Q: A lone tryptophan stands out on a mostly helical site of this target, a pentatricopeptide repeat-containing protein from Symbiodinium. A minibinder of 73 residues is set against it.

The target: MNELLSASVSRDGIKRALTSWGDGLLRARSAEGKKALQELAQRRPGAFCHVLDLVRAGEAPKTLPLRKKHVHTAILAFGKEQLWQQALRLFSAMPEAKLRPGVISFNATISALEKAVDF

The starting binder: SEDFRLIVKFFKQAAEYFPDDPEFKKIFERVFKIMRKGVDSKILFEILKEARKYLAKKVKEDDDDILDFFIKP

Folding the sequences together gives this model.
Amino acid sequence: MNELLSASVSRDGIKRALTSWGDGLLRARSAEGKKALQELAQRRPGAFCHVLDLVRAGEAPKTLPLRKKHVHTAILAFGKEQLWQQALRLFSAMPEAKLRPGVISFNATISALEKAVDF
Amino acid sequence: SEDFRLIVKFFKQAAEYFPDDPEFKKIFERVFKIMRKGVDSKILFEILKEARKYLAKKVKEDDDDILDFFIKP
Repeated sequence: MNELLSASVSRDGIKRALTSWGDGLLRARSAEGKKALQELAQRRPGAFCHVLDLVRAGEAPKTLPLRKKHVHTAILAFGKEQLWQQALRLFSAMPEAKLRPGVISFNATISALEKAVDF
Repeated sequence: SEDFRLIVKFFKQAAEYFPDDPEFKKIFERVFKIMRKGVDSKILFEILKEARKYLAKKVKEDDDDILDFFIKP
């Protein structure tokens, strides 16, 4: 999973990194997968968007330990970069990735919008 | 504009999540009216702050999301 941080920002680069783990390894080492996803969302939110794109397309490993908190982290990271449109796109993609938005999801997104408006 | 449409869509989704909450519906309606007439960033910022404060109180009432929210820096 450290490959996610060193991978190209391209969709193909992220796909190769996720595929190198495979379902069996991701199932066995779920905690490492969650940590890598958290770091990707925080440090490279644009590349993290490719993870969601792959999940929505059915091209990600089925056992990828993707959690709502990873999306929330990326939403907040986009807010810090004043990329509020990307934060909204991420929020809108949550249901298609089978992640139901909750109160924290809405609060994170509003916080990102607030930062972009305040600039 | 596209920016306006994205924000309106988001607040429509928020309103659907809180269908029986008159306080949040009032916040949504204020955002919608301001954005249809054009963006005044100062007024919009204050409404967004109000919405976030209100949602933070709701997080304490939603056990499913509470740990994710408070663990994040």

How much is known about the pair?

A: Every structure and outcome here is computed, plausible but unconfirmed by measurement. The starting binder has no reliable pose, so its contacts cannot be assigned. Each candidate is compared with the reference, the best design so far, and all mutations are in the binder.

Q: What does F69L, in the binder's fourth helix, do?

A: Predicted affinity is about the same. This smaller hydrophobic side chain leaves the pose unresolved.

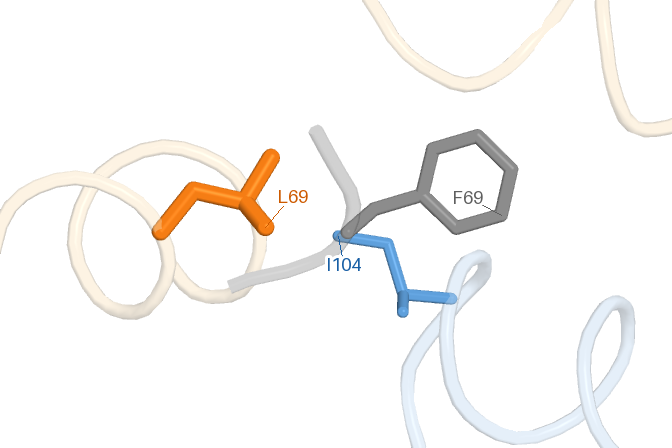
F69L near target Ile104, with the old binder laid onto the new pose, the old side chain gray, the new orange and target residues blue. Each close-up shows one of several predicted models, with close polar atoms joined by dashes; the text goes by what most predictions agree on, which may be fewer bonds.

Q: And F10W in the first helix, S41Y and R52Y in the third, and K72A in a loop, together?

A: That candidate is predicted to bind worse. Without a dependable pose, no single mutation can be blamed.

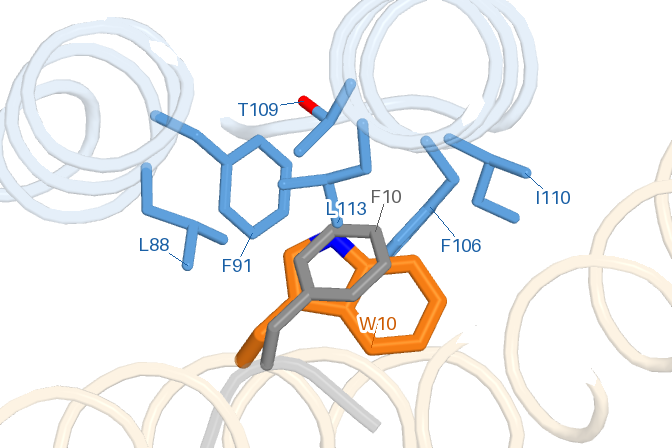
F10W with target Leu88, Phe91, Phe106 and Ile110.

Q: What about F10H alone?

A: It is computed to be unfavorable. The pose stays uncertain, but histidine is more polar than phenylalanine, so this position may need a hydrophobic side chain.

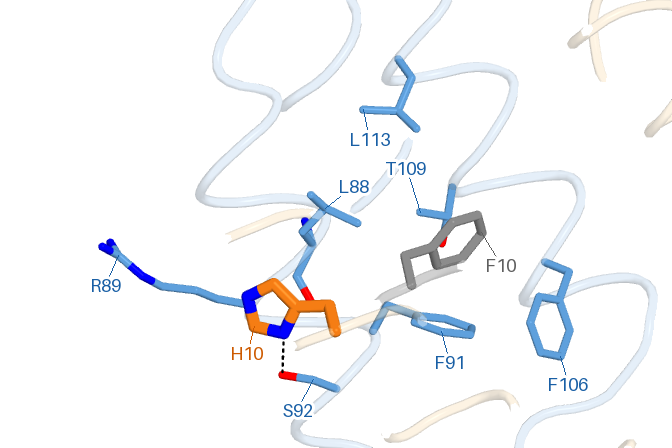
F10H with target Leu88, Phe91 and Phe106.

Q: How does K58R, in a binder loop, fare?

A: Predicted binding is essentially unchanged. Arginine keeps the positive charge and only grazes target Val103.

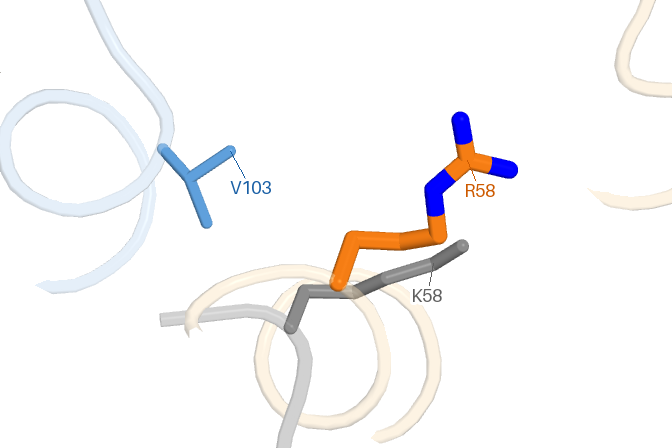
K58R with target Val103.

Q: And Y17S, which removes a ring from the first helix?

A: It is computed to be neutral. The serine rests against target Phe106, but that contact brings no evident gain.

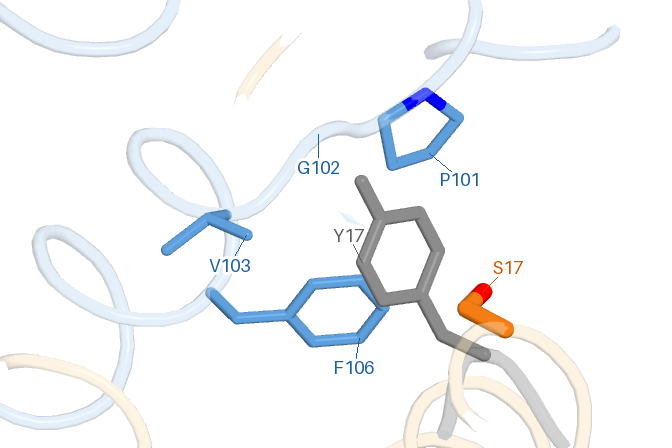
Y17S with target Pro101, Val103 and Phe106.

Q: D64Y replaces an acid with a ring in the fourth helix. Does that matter?

A: Predicted affinity hardly moves, and no trustworthy pose emerges.

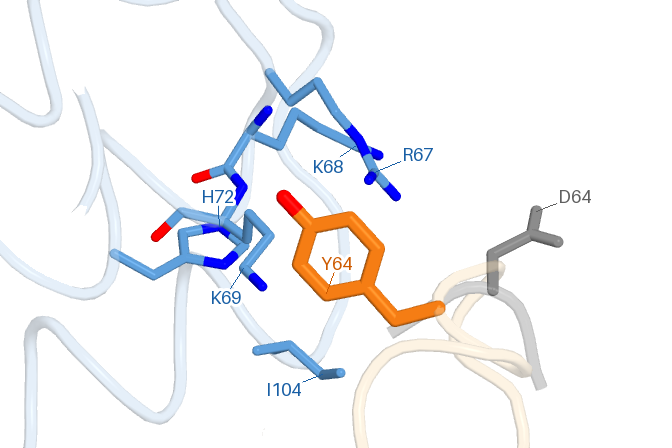
D64Y with target Lys68, Lys69 and Ile104, the old binder laid onto the new pose.

Q: What happens with F10E?

A: It is predicted to bind worse, again without a clear pose. As with histidine, losing hydrophobic surface is a plausible cause.

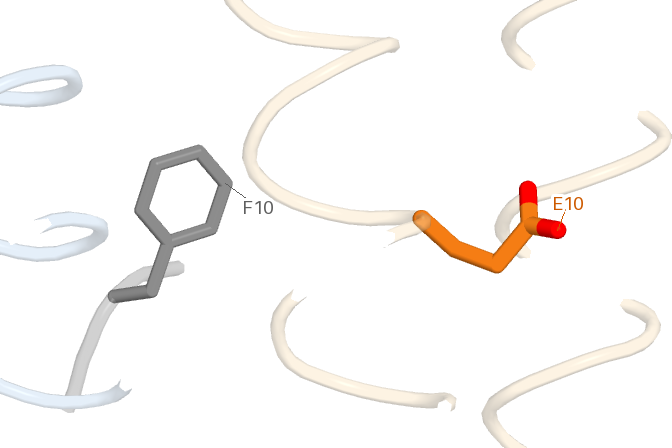
F10E, the old binder laid onto the new pose, with no target residue near enough to draw.

Q: And D62T, in a loop?

A: Removing this charge makes no appreciable predicted difference. The pose is still undefined, and the starting binder remains the reference.

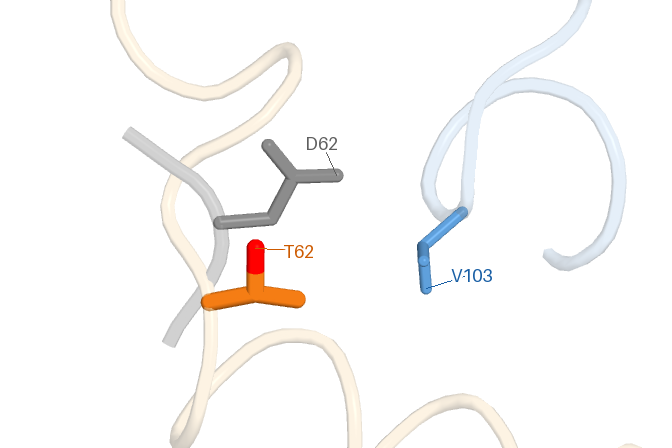
D62T with target Val103.

Q: What comes of combining S41L and F45A in the third helix, K58I in a loop and I71F in the fourth helix?

A: This candidate is predicted to bind better and becomes the reference, carrying all four forward. It has a defined pose: binder Leu41 packs against target Trp84 and Val117, and binder Ala45 against that same valine. Binder Ile58 and Phe71 make no consistent contact. A better hydrophobic fit along the third helix is a likely explanation, though no mutation is isolated.

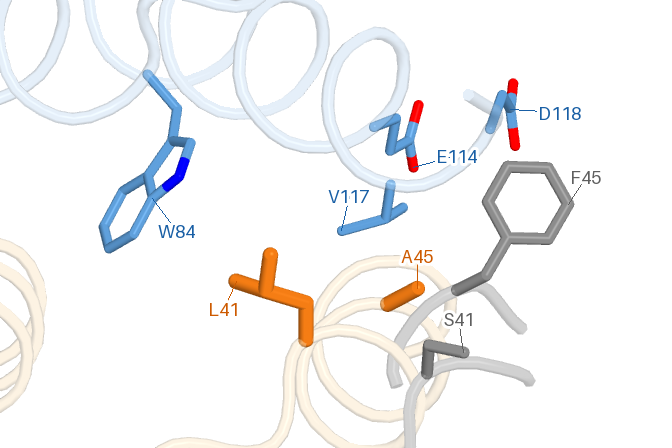
F45A and S41L with target Trp84, Glu114 and Val117.

Q: Binder Leu6, in the first helix, now lies against target Gln85, Leu88 and Arg89. What does L6A do?

A: Predicted affinity is lower, and the pose becomes uncertain. Alanine is probably too short to reach the target leucine and the nonpolar stems of its neighbors.

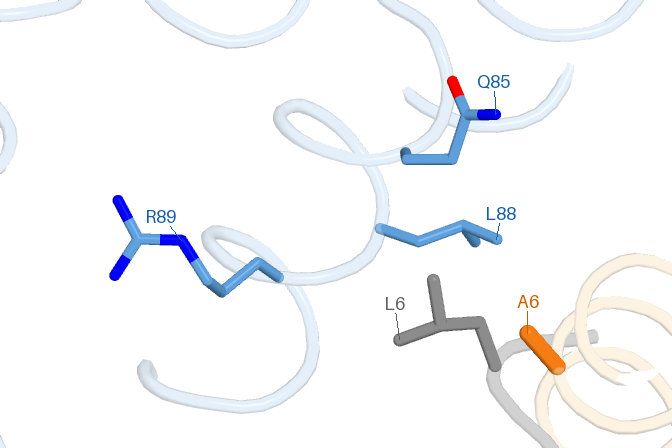
L6A with target Gln85, Leu88 and Arg89.

Q: Consider F18D, L48I, I58V and P73I together. In the binder's loops, Phe18 packs on target Val103 and Phe106, Ile58 has no stable contact, and Pro73 brushes target Lys69. Binder Leu48, in the third helix, meets target Ile110 and Leu113.

A: The candidate is predicted to bind far worse and has no reliable pose. Putting aspartate against a hydrophobic patch could be costly, as could branching near the helix backbone at position 48, but their effects cannot be separated.

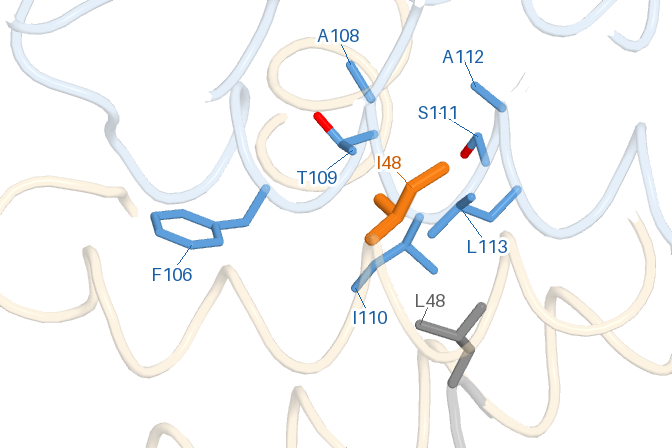
L48I with target Ile110 and Leu113, the variant laid onto the earlier design's pose.

Q: Binder Ala14, in the first helix, touches target Phe106. What about A14L?

A: Predicted affinity is higher, so Leu14 joins the reference. It meets the same ring, presumably filling space that alanine leaves empty.

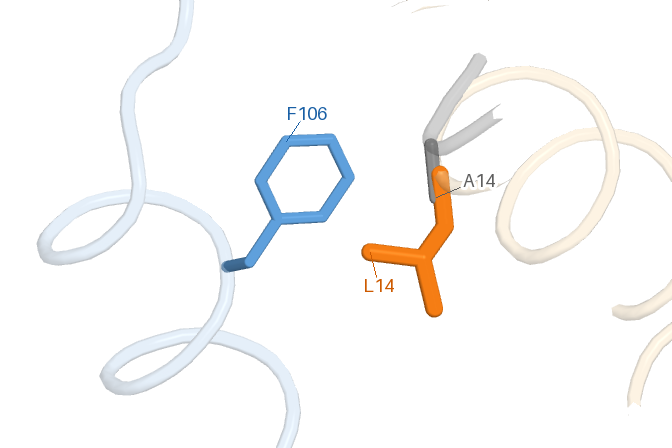
A14L with target Phe106.

Q: How about Q13L, L55N, I66E and F69A? Binder Gln13, in the first helix, packs on target Phe91, and binder Leu55, in the third, on target Phe106. Binder Ile66 and Phe69 have no lasting contact.

A: The set is computed to be unfavorable, and the pose shifts. Binder Leu13 meets target Phe91 and Ser92, binder Asn55 hydrogen-bonds to target Asn107, and binder Glu66 skims target Lys68, while binder Ala69 stays out of steady contact. The hydrogen bond may not repay the lost leucine packing, but any of the four could contribute.

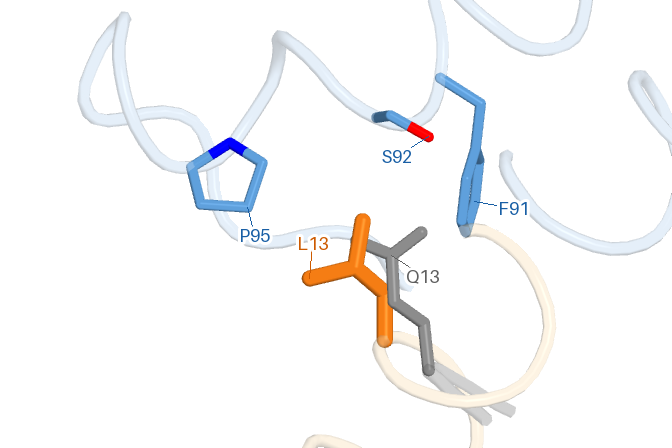
Q13L with target Phe91, Ser92 and Pro95.

Q: Binder Leu41 sits against target Trp84 and Val117. What does L41F do?

A: It is predicted to bind far better and becomes the reference. Phenylalanine keeps both partners, and its broad ring likely covers the tryptophan and valine more fully. The gain comes despite binder Asp65 losing contact with target Ile104.

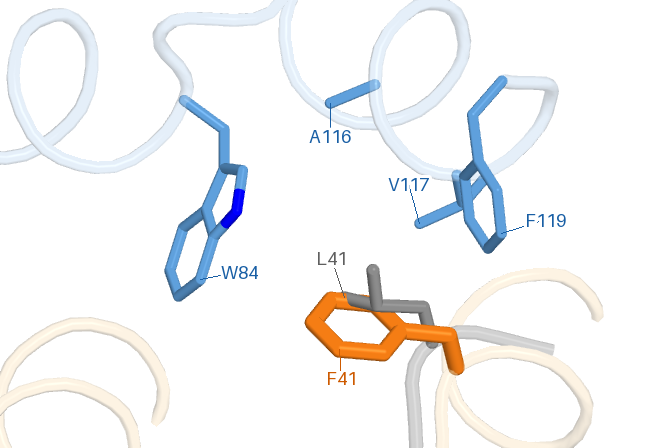
L41F with target Trp84, Val117 and Phe119.

Q: And L14G, where the binder's leucine rests on target Phe106?

A: Predicted affinity is far lower. Glycine scarcely reaches the ring, binder Gln13 loses its contact there, and binder Arg52 loses a hydrogen bond to target Ser111. Glycine probably leaves a gap and may also loosen the helix.

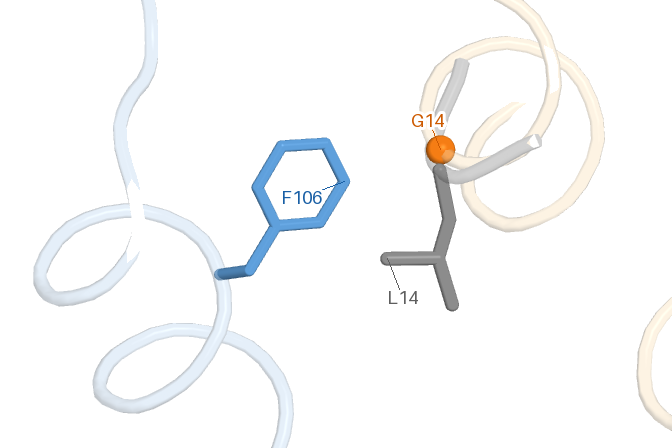
L14G with target Phe106.

Q: Binder Gln13 packs on target Phe91 and Phe106 in this reference. What does Q13L do alone?

A: It is predicted to bind worse. Leucine keeps both partners and adds target Pro95, and binder Asp3 gains contact with target Gln85. However, binder Tyr17 trades packing on target Pro101 for a hydrogen bond to its backbone, and binder Phe18 leaves target Val103 and Phe106. That disturbed packing seems to outweigh the gains.

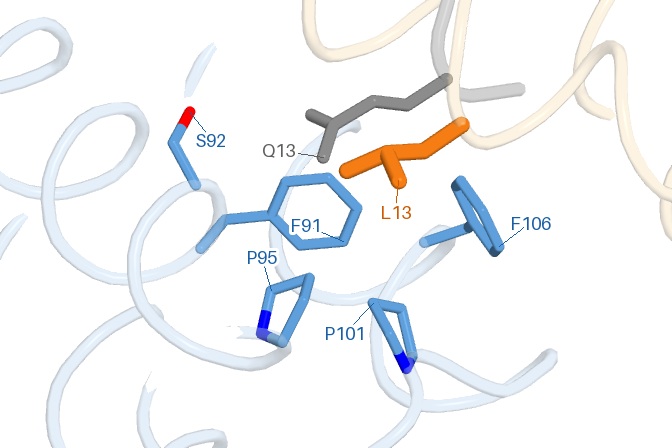
Q13L with target Phe91, Pro95, Pro101 and Phe106.

Q: What about L14F, replacing the leucine that lies against target Phe106?

A: It is computed to be strongly unfavorable. The new ring still touches target Phe106, but binder Gln13 no longer does. Phenylalanine is probably too bulky or rigid for a space that glycine and alanine underfill.

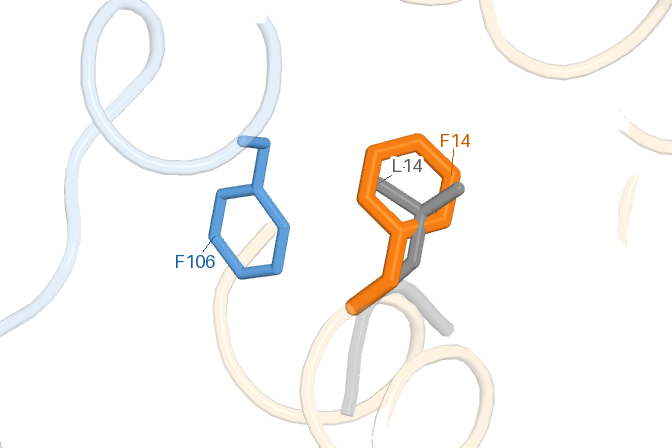
L14F with target Phe106.

Q: Which design is best overall?

A: The L41F candidate, which differs from the start by A14L, S41F, F45A, K58I and I71F. Its predicted affinity is far higher, and its interface is modelled with confidence.

Its sequence: SEDFRLIVKFFKQLAEYFPDDPEFKKIFERVFKIMRKGVDFKILAEILKEARKYLAKIVKEDDDDILDFFFKP

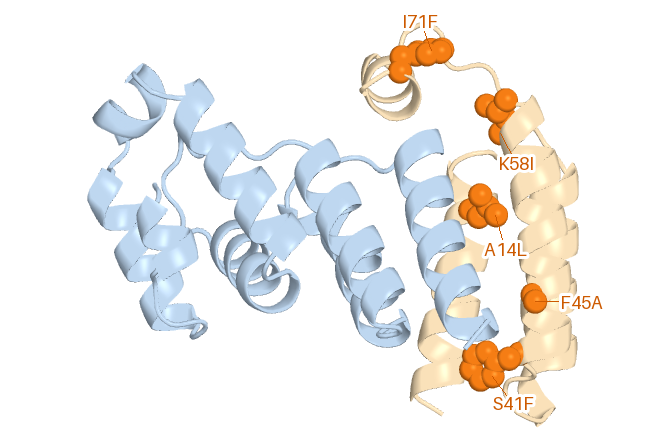
The final complex, with the target pale blue, the binder pale orange and side chains that differ from the start as orange spheres.

Q: What does this target want from a binder?

A: The predictions favor well-fitted hydrophobic side chains on the binder's first and third helices. The clearest preferences are phenylalanine at 41, against target Trp84 and Val117, and leucine at 14, against target Phe106. Binder Leu6 covers target Leu88, while binder Phe10 sits among target Leu88, Phe91, Phe106, Ile110 and Leu113. Binder Phe18, Ala45, Leu48 and Leu55 extend this surface, although none is tested alone.

Polar residues complete the modelled interface. Binder Glu2 forms a salt bridge with target Arg89, and binder Arg52 forms one with target Glu114 while hydrogen-bonding to target Ser111.

The predictions argue against histidine or glutamate at binder position 10, alanine at 6, leucine in place of Gln13, and glycine or phenylalanine at 14. Fit appears to matter more than bulk: the leucine-to-phenylalanine mutation that is computed to help greatly at 41 is computed to hurt greatly at 14.